# Designing a minibinder against the InsJ-like helix-turn-helix domain of IS150

The site posed a problem of mixed chemistry: exposed aromatic and aliphatic side chains lay among lysines and arginines, so a binder had to cover greasy surface without stranding charges. The target was the bacterial insertion element IS150 protein InsJ-like helix-turn-helix domain-containing protein, and the binder had 93 residues. All structures and outcomes came from computation, and none from experiment.

Target sequence: MDTKSQRDITRKLKVLNYAVEHRNVAKTCRHFSIARETFYRWKRAYLAKGELGLIDSRPCPENPALRVSKEFEEKIIHLRTTYHFGPLKISWYLKKFLDINVSRTGCYGVLKCTSSDLI

Starting binder: SYTVIFDFIGYDEDGKEEEKRLILPVPSEEEAKALATVLAADDDEYDEEAEDAMKEIEQNENLADLMDRFMEFLPANFPEGTDVDIEVYVVEN

The predicted pose of the binder on its target:
């Protein structure tokens, strides 16, 4: 069993089950810091494919030449968790306000490798 | 001319909502759509439309300045760690 896939399933099931238990999607989305559109995308995927619909199947680069330095990786993750920025906004923010030049590809790679852990 | 309107809906730990609005004047519909597309794209999924729009913004100094204003607005108006939803509207003047 792929550990990341199981974490995705477990995490997203917590969200869906919370909504059932409290009968309140808006409260659920606020509690877990997700958009309503994201919640319904997960719900539809679960209804269609069960737990397999909750797995994030996007590739994660493993090539060391594509890795961002550990220091910059931590800053990328901080911006994602603090402001919920995607890779485009993160790359722009780092360049403009911190004078850090990390490509959009580098930001994308960091977020893809860590996205299942950010809820 | 066009106007891009961003409605920021912030939630505190009790779920109380706070709304703030950023209004950016933009000369053309194409420019307004590019700005709205990039700034509403918060998913970590690859988005070809958002990537294309970002390239357009990087080539346009006026749009780059508006991008900077947006990127400054959020931390200036909401505490660090605030859950914020963003709604985007493009309005023809």
């Amino acid at each position: 069993m792929d550990t990341k896939s199981q974490r995705d399933i477990t995490r997203k099931l917590k969200v869906l089950n919370y909504a059932v238990e409290h009968r309140n999607v808006a409260k659920t989305c606020r509690h877990f810091s997700i958009a309503r559109e994201t919640f319904y995308r997960w719900k539809r995927a679960y209804l269609a494919k069960g737990e397999l619909g909750l797995i994030d199947s996007r590739p994660c680069p493993e090539n060391p030449a594509l890795r961002v330095s550990k220091e910059f990786e931590e800053k990328i993750i901080h911006l994602r968790t603090t402001y919920h920025f995607g890779p485009l906004k993160i790359s722009w923010y780092l360049k403009k306000f911190l004078d850090i030049n990390v490509s959009r590809t580098g930001c994308y790679g960091v977020l893809k490798c860590t996205s299942s852990d950010l809820i | 001319s066009y106007t891009v309107i961003f409605d920021f809906i912030g939630y505190d730990e009790d779920g109380k909502e706070e709304e703030k609005r950023l209004i950016l004047p933009v000369p053309s519909e194409e420019e307004a759509k590019a700005l709205a597309t990039v700034l509403a794209a918060d998913d970590d999924e690859y988005d070809e439309e958002a990537e294309d729009a970002m390239k357009e913004i990087e080539q346009n100094e006026n749009l780059a300045d508006l991008m900077d204003r947006f990127m400054e607005f959020l931390p200036a108006n909401f505490p660090e760690g605030t859950d914020v939803d963003i709604e985007v509207y493009v309005v023809e003047n």

In the starting model, the binder's second and third helices covered target L88, W92 and neighbouring aromatics, while an acidic binder loop approached target R80 and K89. Edited positions always refer to the binder. Each design was made from and compared with the current lead, initially the starting binder.

## Design 1

The call for E to Q at position 45 with A to D at position 64: predicted binding was flat. Q45 hydrogen-bonded to target E37, and D64 traded packing on target W92 for a salt bridge to target K96. The binder shifted and lost other contacts, perhaps offsetting these gains.

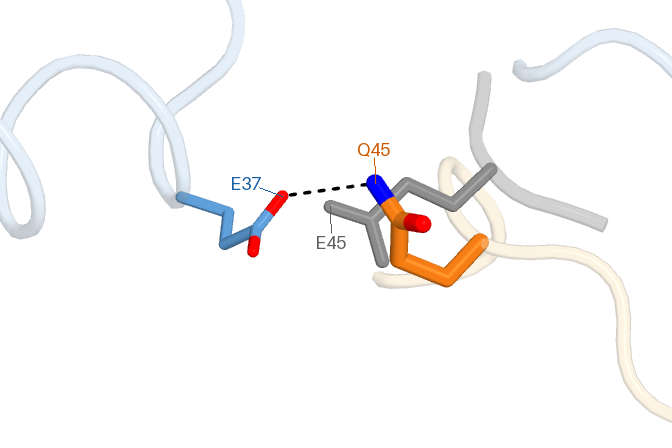
E to Q at position 45 near target E37, with the old side chain gray, the new one orange and target residues blue. Each close-up shows one of several predicted models, with close polar atoms joined by dashes; the text counts only contacts that most of the models share.

## Design 2

With E to F at position 72 and E to L at position 80, modelled binding stayed put. F72 lay against target F97, as the glutamate had. L80 exchanged a hydrogen bond to target H78 for nonpolar contact with H78 and Y83. Extra hydrophobicity here brought no evident benefit.

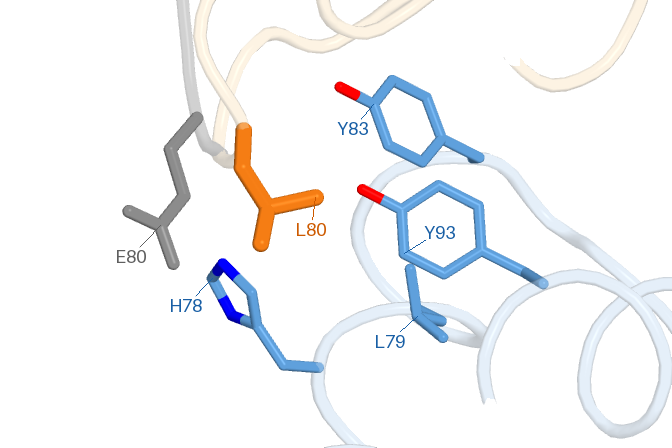
E to L at position 80, with target H78, L79, Y83 and Y93.

## Design 3

Predicted binding after D to E at position 42 and F to Y at position 70 remained comparable. Position 42 kept its backbone hydrogen bond to target R80 but lost its salt bridge to target K89. Y70 hydrogen-bonded to that lysine instead, possibly an even exchange.

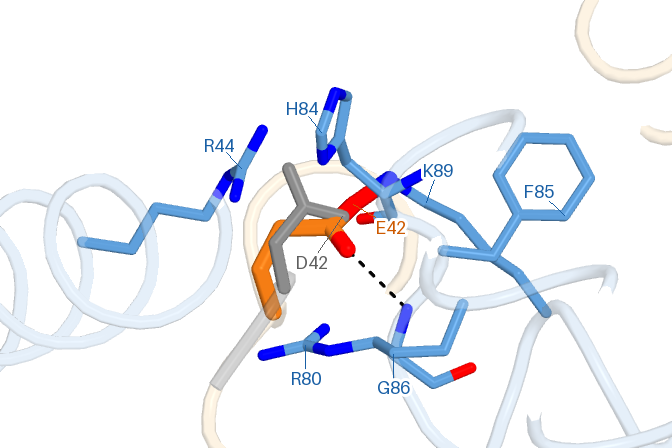
D to E at position 42, with target R80, G86 and K89.

## Design 4

For Y to K at position 46, K to D at position 55 and I to L at position 57, the prediction was flat. K46 settled against target Y108, and D55 formed a salt bridge with target R104. However, L57 only grazed target W92, which the isoleucine had covered.

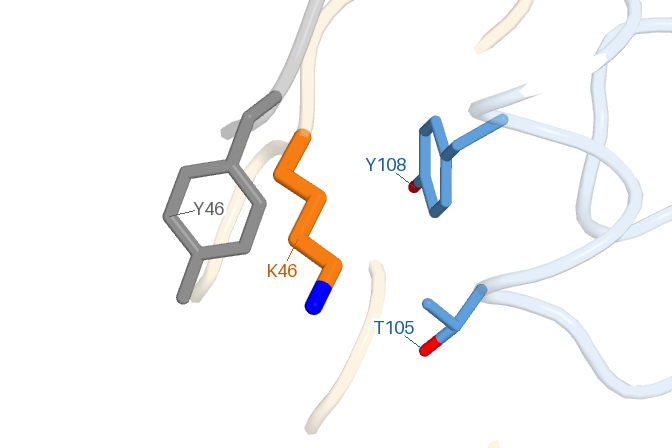
Y to K at position 46, with target T105 and Y108.

## Design 5

D to Q at position 44 and E to D at position 72 left expected binding where it was. Q44 lost the hydrogen bond to target S115 and merely brushed target Y108. The shorter D72 left target F97 to pair with target K96. Neither original contact appeared essential.

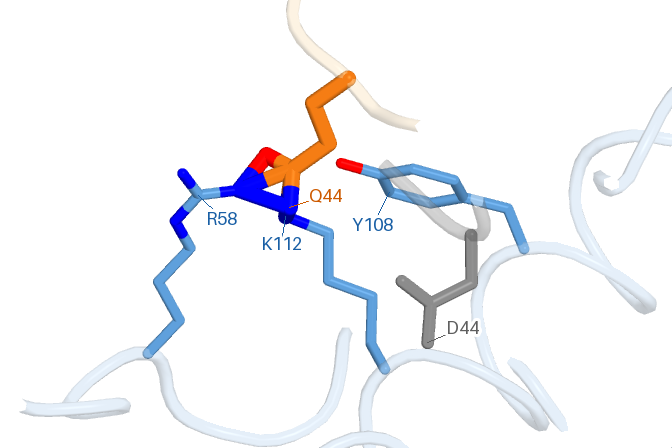
D to Q at position 44, with target R58, Y108 and K112.

## Design 6

After K to R at position 20, V to F at position 26 and D to N at position 85, computed binding remained comparable. All three lay on binder strands and made no lasting target contact in either form.

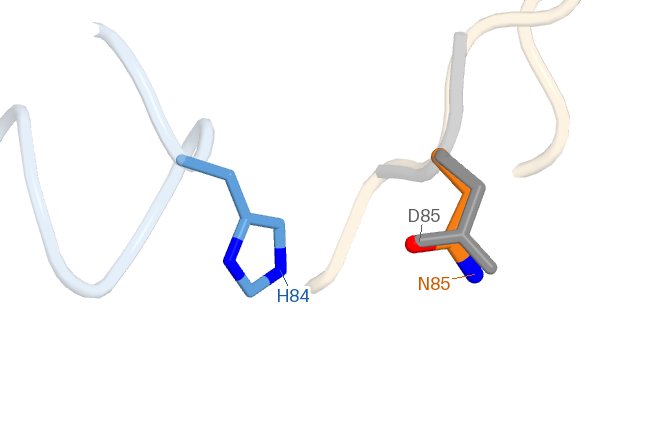
D to N at position 85, with target H84.

## Design 7

The call for D to V at position 44, E to M at position 45 and M to W at position 67: predicted binding was down. The complex could not be modelled reliably, so the new contacts were unknown. Two loop acids had gone, and a bulky ring had replaced the flexible methionine against target W92; any of these might have contributed.

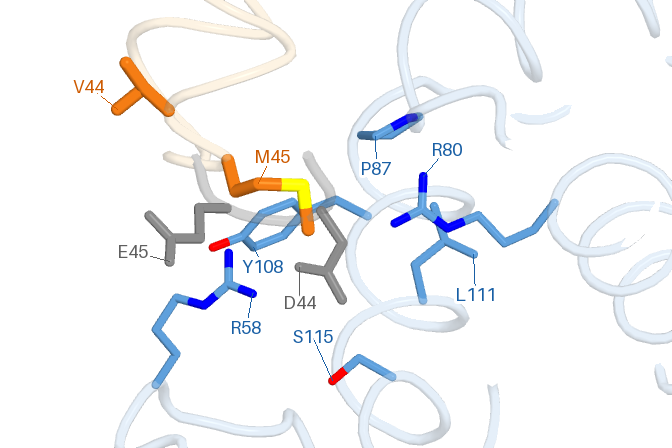
D to V at position 44 and E to M at position 45, overlaid on the earlier pose near target R80, Y108 and S115.

## Design 8

With M to F at position 71 and T to V at position 82, modelled binding stayed put. F71 kept the methionine's contacts with target F85, K89, Y93 and F97 and added W92, suggesting that this aromatic cluster accepted either hydrophobic side chain. Position 82 remained peripheral, and binder D42 lost its salt bridge to target K89.

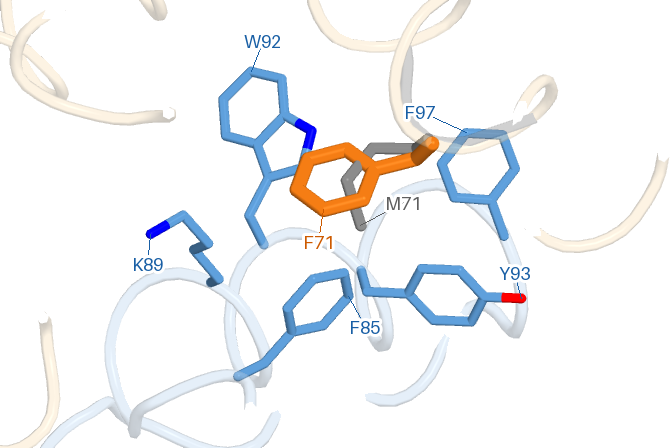
M to F at position 71, among target F85, K89, W92, Y93 and F97.

## Design 9

Expected binding after D to E at position 42 and E to P at position 45 remained comparable. In a shifted pose, E42 kept the salt bridge to target K89 and hydrogen-bonded to the target G86 backbone. P45 rested on target Y108 and bonded through its backbone to target R104, but binder E58 lost its salt bridge to that arginine.

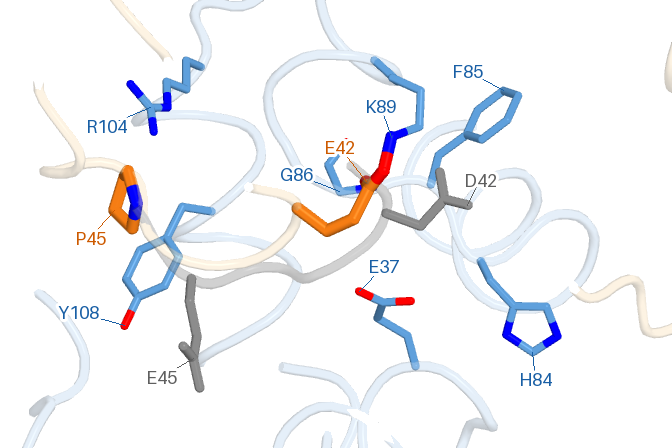
D to E at position 42 and E to P at position 45, with target G86, K89, R104 and Y108.

## Design 10

For D to L at position 42, E to S at position 45 and F to K at position 70, predicted binding was down. No trustworthy pose emerged. Removing the acid paired with target K89 while placing a lysine nearby may have been electrostatically unfavorable, though the edits were not separated.

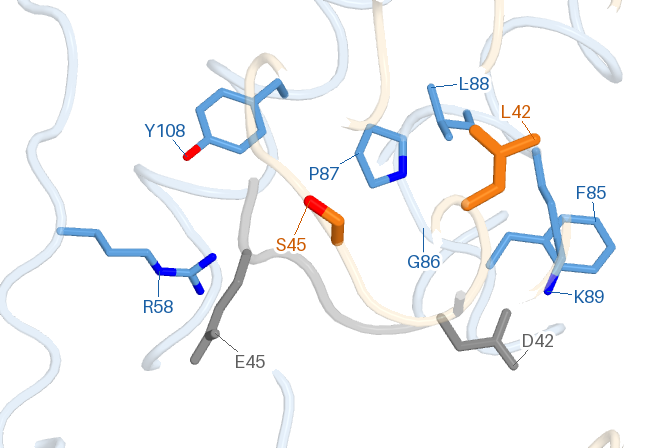
D to L at position 42 and E to S at position 45, overlaid on the earlier pose near target G86, K89 and Y108.

## Design 11

Y to N at position 11, D to N at position 44 and M to K at position 67 left computed binding level. N11 stayed clear of the target, and N44 moved from target S115 to P87 as the binder shifted. K67 still lay on target W92, its long aliphatic stem plausibly standing in for methionine.

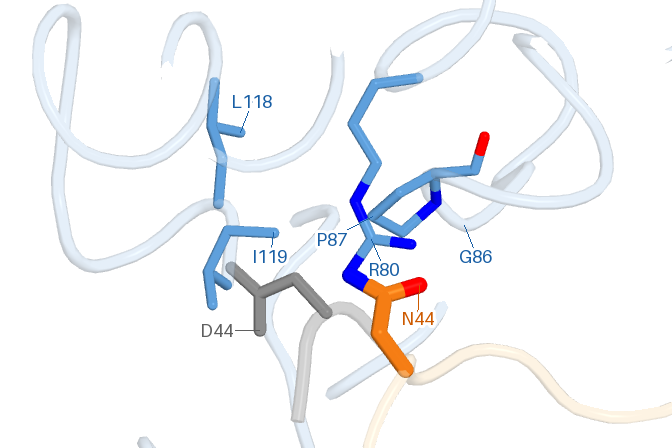
D to N at position 44, with target R80, G86, P87 and I119.

## Design 12

Predicted binding after G to D at position 15, A to T at position 34 and D to M at position 44 remained comparable. The first two positions lay outside the interface. M44 replaced the hydrogen bond to target S115 with packing against target R80, Y108 and L111, but salt bridges to target K89 and R104 disappeared, perhaps cancelling any gain.

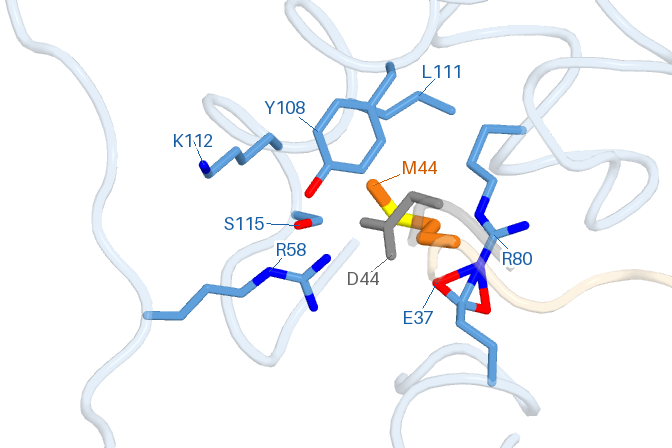
D to M at position 44, with target R80, Y108, L111 and S115.

## Design 13

The call for Y to R at position 11 with D to G at position 68: predicted binding was up. R11 hardly reached target R30, and G68 gave up a hydrogen bond to target W92 and a salt bridge to target K96, so direct contacts did not explain the gain.

The acidic loop also rearranged. Binder D42 released target K89, while binder D43 engaged that lysine and the target backbone at G86, L88 and K89. This may have been a better fit. Both edits were carried forward as the current lead.

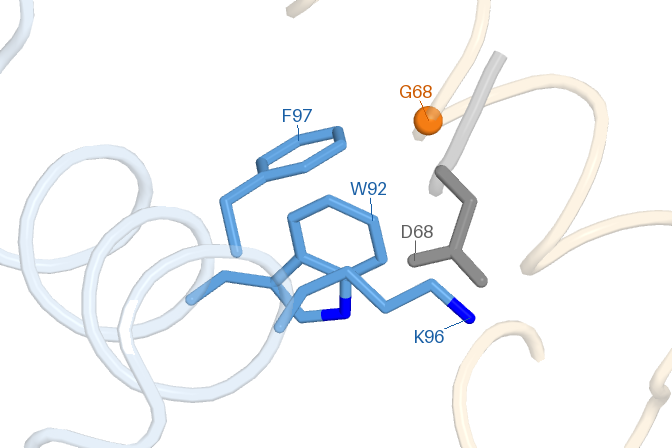
D to G at position 68, with target W92, K96 and F97.

## Design 14

With D to E at position 43, D to M at position 44 and P to M at position 75, modelled binding rose sharply. E43 kept the salt bridge to target K89 and the three backbone hydrogen bonds, and added contact with target P87. Exposed backbone NH groups at the start of a helix, as here, generally suit a carboxylate.

M44 traded the current lead's salt bridge to target R80 for broad packing on target R80, P87, Y108, L111 and I119. M75 reached target Y83 and Y93, which proline had only skimmed. Greater nonpolar burial probably helped, but no edit could be credited alone, and M44 had brought no net gain in design 12. This became the current lead.

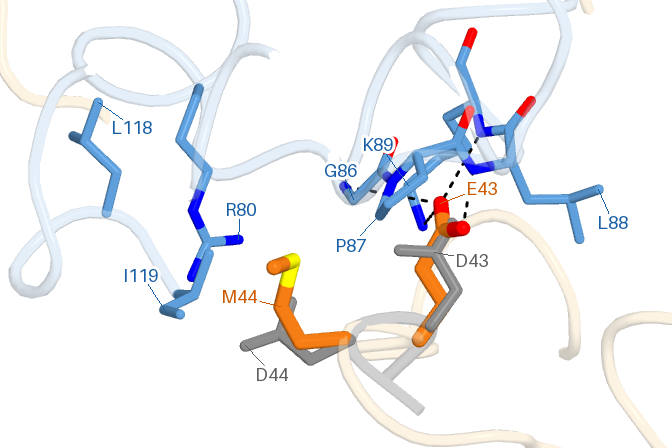
D to E at position 43 and D to M at position 44, with target R80, G86, P87, L88, K89 and I119.

## Design 15

Expected binding after E to P at position 45, G to N at position 68 and P to G at position 79 improved. N68 restored the hydrogen bond to target W92 without aspartate's charge and lay against target F97. P45 and G79 touched the target only lightly. Binder I57 and A64 closed onto target W92, and binder M75 reached target F85, so better coverage of the aromatics was a plausible cause. All three edits entered the current lead.

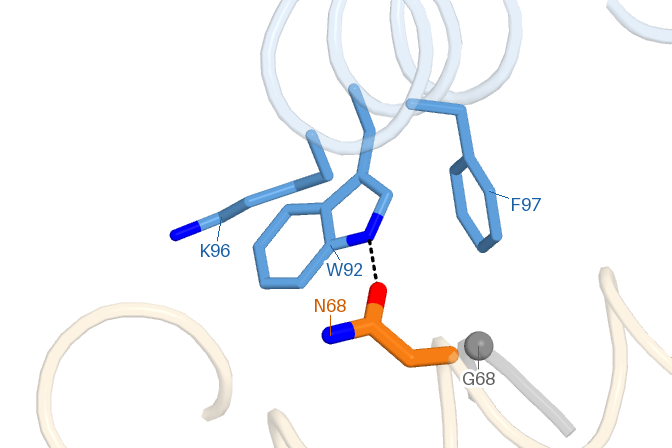
G to N at position 68, with target W92, K96 and F97.

## Design 16

For M to F at position 67, E to L at position 72 and F to I at position 78, predicted binding was far down. F67 and L72 still met target W92 and F97, respectively, while I78 packed against target Y83 but lost the backbone hydrogen bond to it. Binder E43 lost a hydrogen bond to the target K89 backbone, and binder I57 and F70 lost packing. As in design 7, a rigid ring at position 67 may have crowded the interface, but it was never tested alone. The edits were dropped.

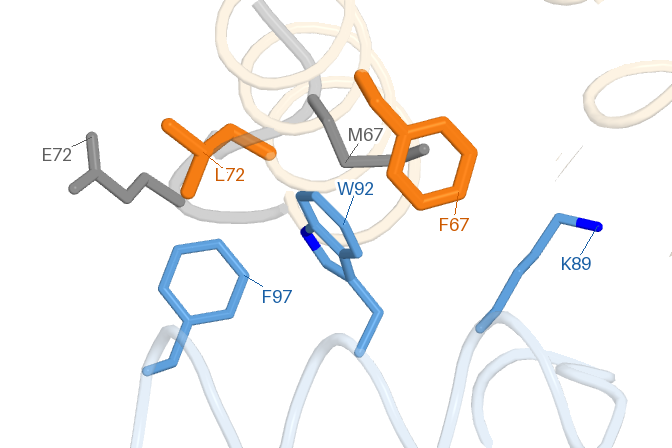
M to F at position 67 and E to L at position 72, with target K89, W92 and F97.

## Design 17

With D to E at position 42 and L to M at position 74, computed binding went down. E42 lost the salt bridge that the current lead's aspartate made to target R80. M74 kept contact with target Y83 and F85, though binder M75 slipped off F85. Glutamate had been tolerated in designs 3 and 9, so any penalty probably depended on the rearranged loop. Neither edit was kept.

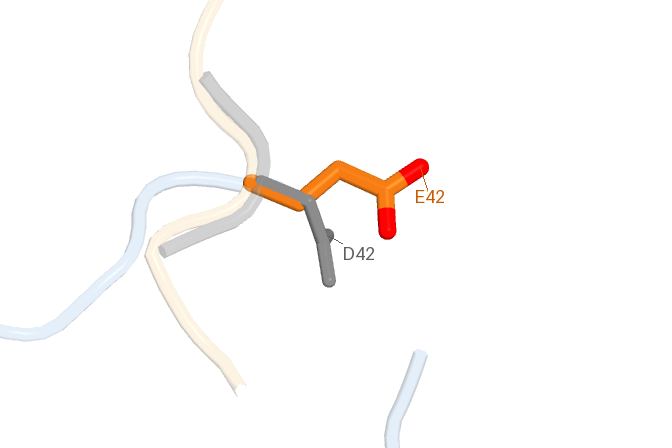
D to E at position 42, with no target residue close enough to be drawn.

## Design 18

Predicted binding after D to E at position 42, M to F at position 71 and L to M at position 74 deteriorated. The salt bridge to target R80 was again missing. F71 touched the same target residues as methionine, and M74 added target Y93, but binder M44 and M75 lost target I119 and Y83, respectively. Phenylalanine thus did not rescue the edits shared with design 17, and the current lead stood.

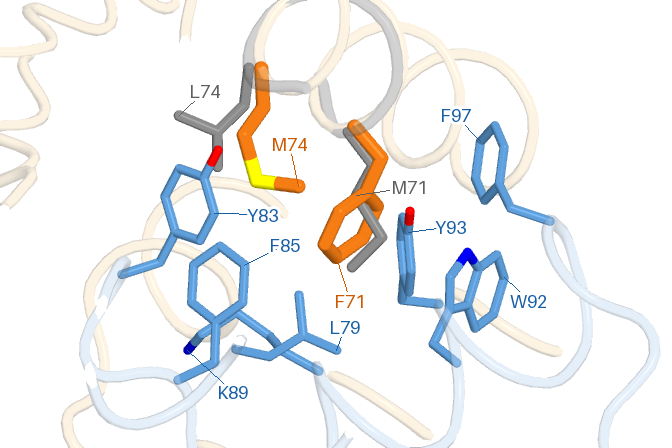
M to F at position 71 and L to M at position 74, with target Y83, F85, W92, Y93 and F97.

## The overall best design

Design 15 was the best, with a confidently modelled interface and far better predicted binding than the start. It carried the new residues R11, E43, M44, P45, N68, M75 and G79.

Final binder: SYTVIFDFIGRDEDGKEEEKRLILPVPSEEEAKALATVLAADEMPYDEEAEDAMKEIEQNENLADLMNRFMEFLMANFGEGTDVDIEVYVVEN

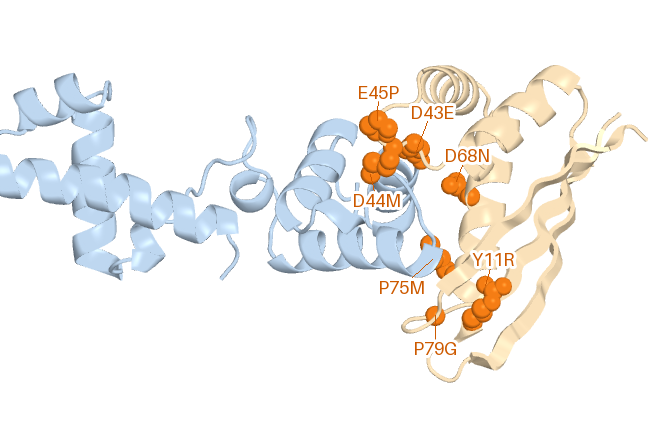
The final complex, with the target pale blue, the binder pale orange and side chains differing from the start as orange spheres.

## What this target wanted from a binder

The predictions favored broad hydrophobic coverage of target Y83, F85, W92, Y93 and F97, supplied by binder M71, L74 and M75. Binder M54, I57, A64 and M67 surrounded target W92, with neutral N68 providing a hydrogen bond.

In the loop, they favored a combination: glutamate at binder position 43 for target K89 and the adjoining backbone, aspartate at 42 for target R80, and methionine at 44 for the patch around target P87 and Y108.

They argued, tentatively because edits came in groups, against aromatic rings at binder position 67, stripping several acids from the loop, and lengthening D42 once it was paired with target R80. Extra peripheral salt bridges or hydrophobic contacts did not by themselves reliably improve predicted binding.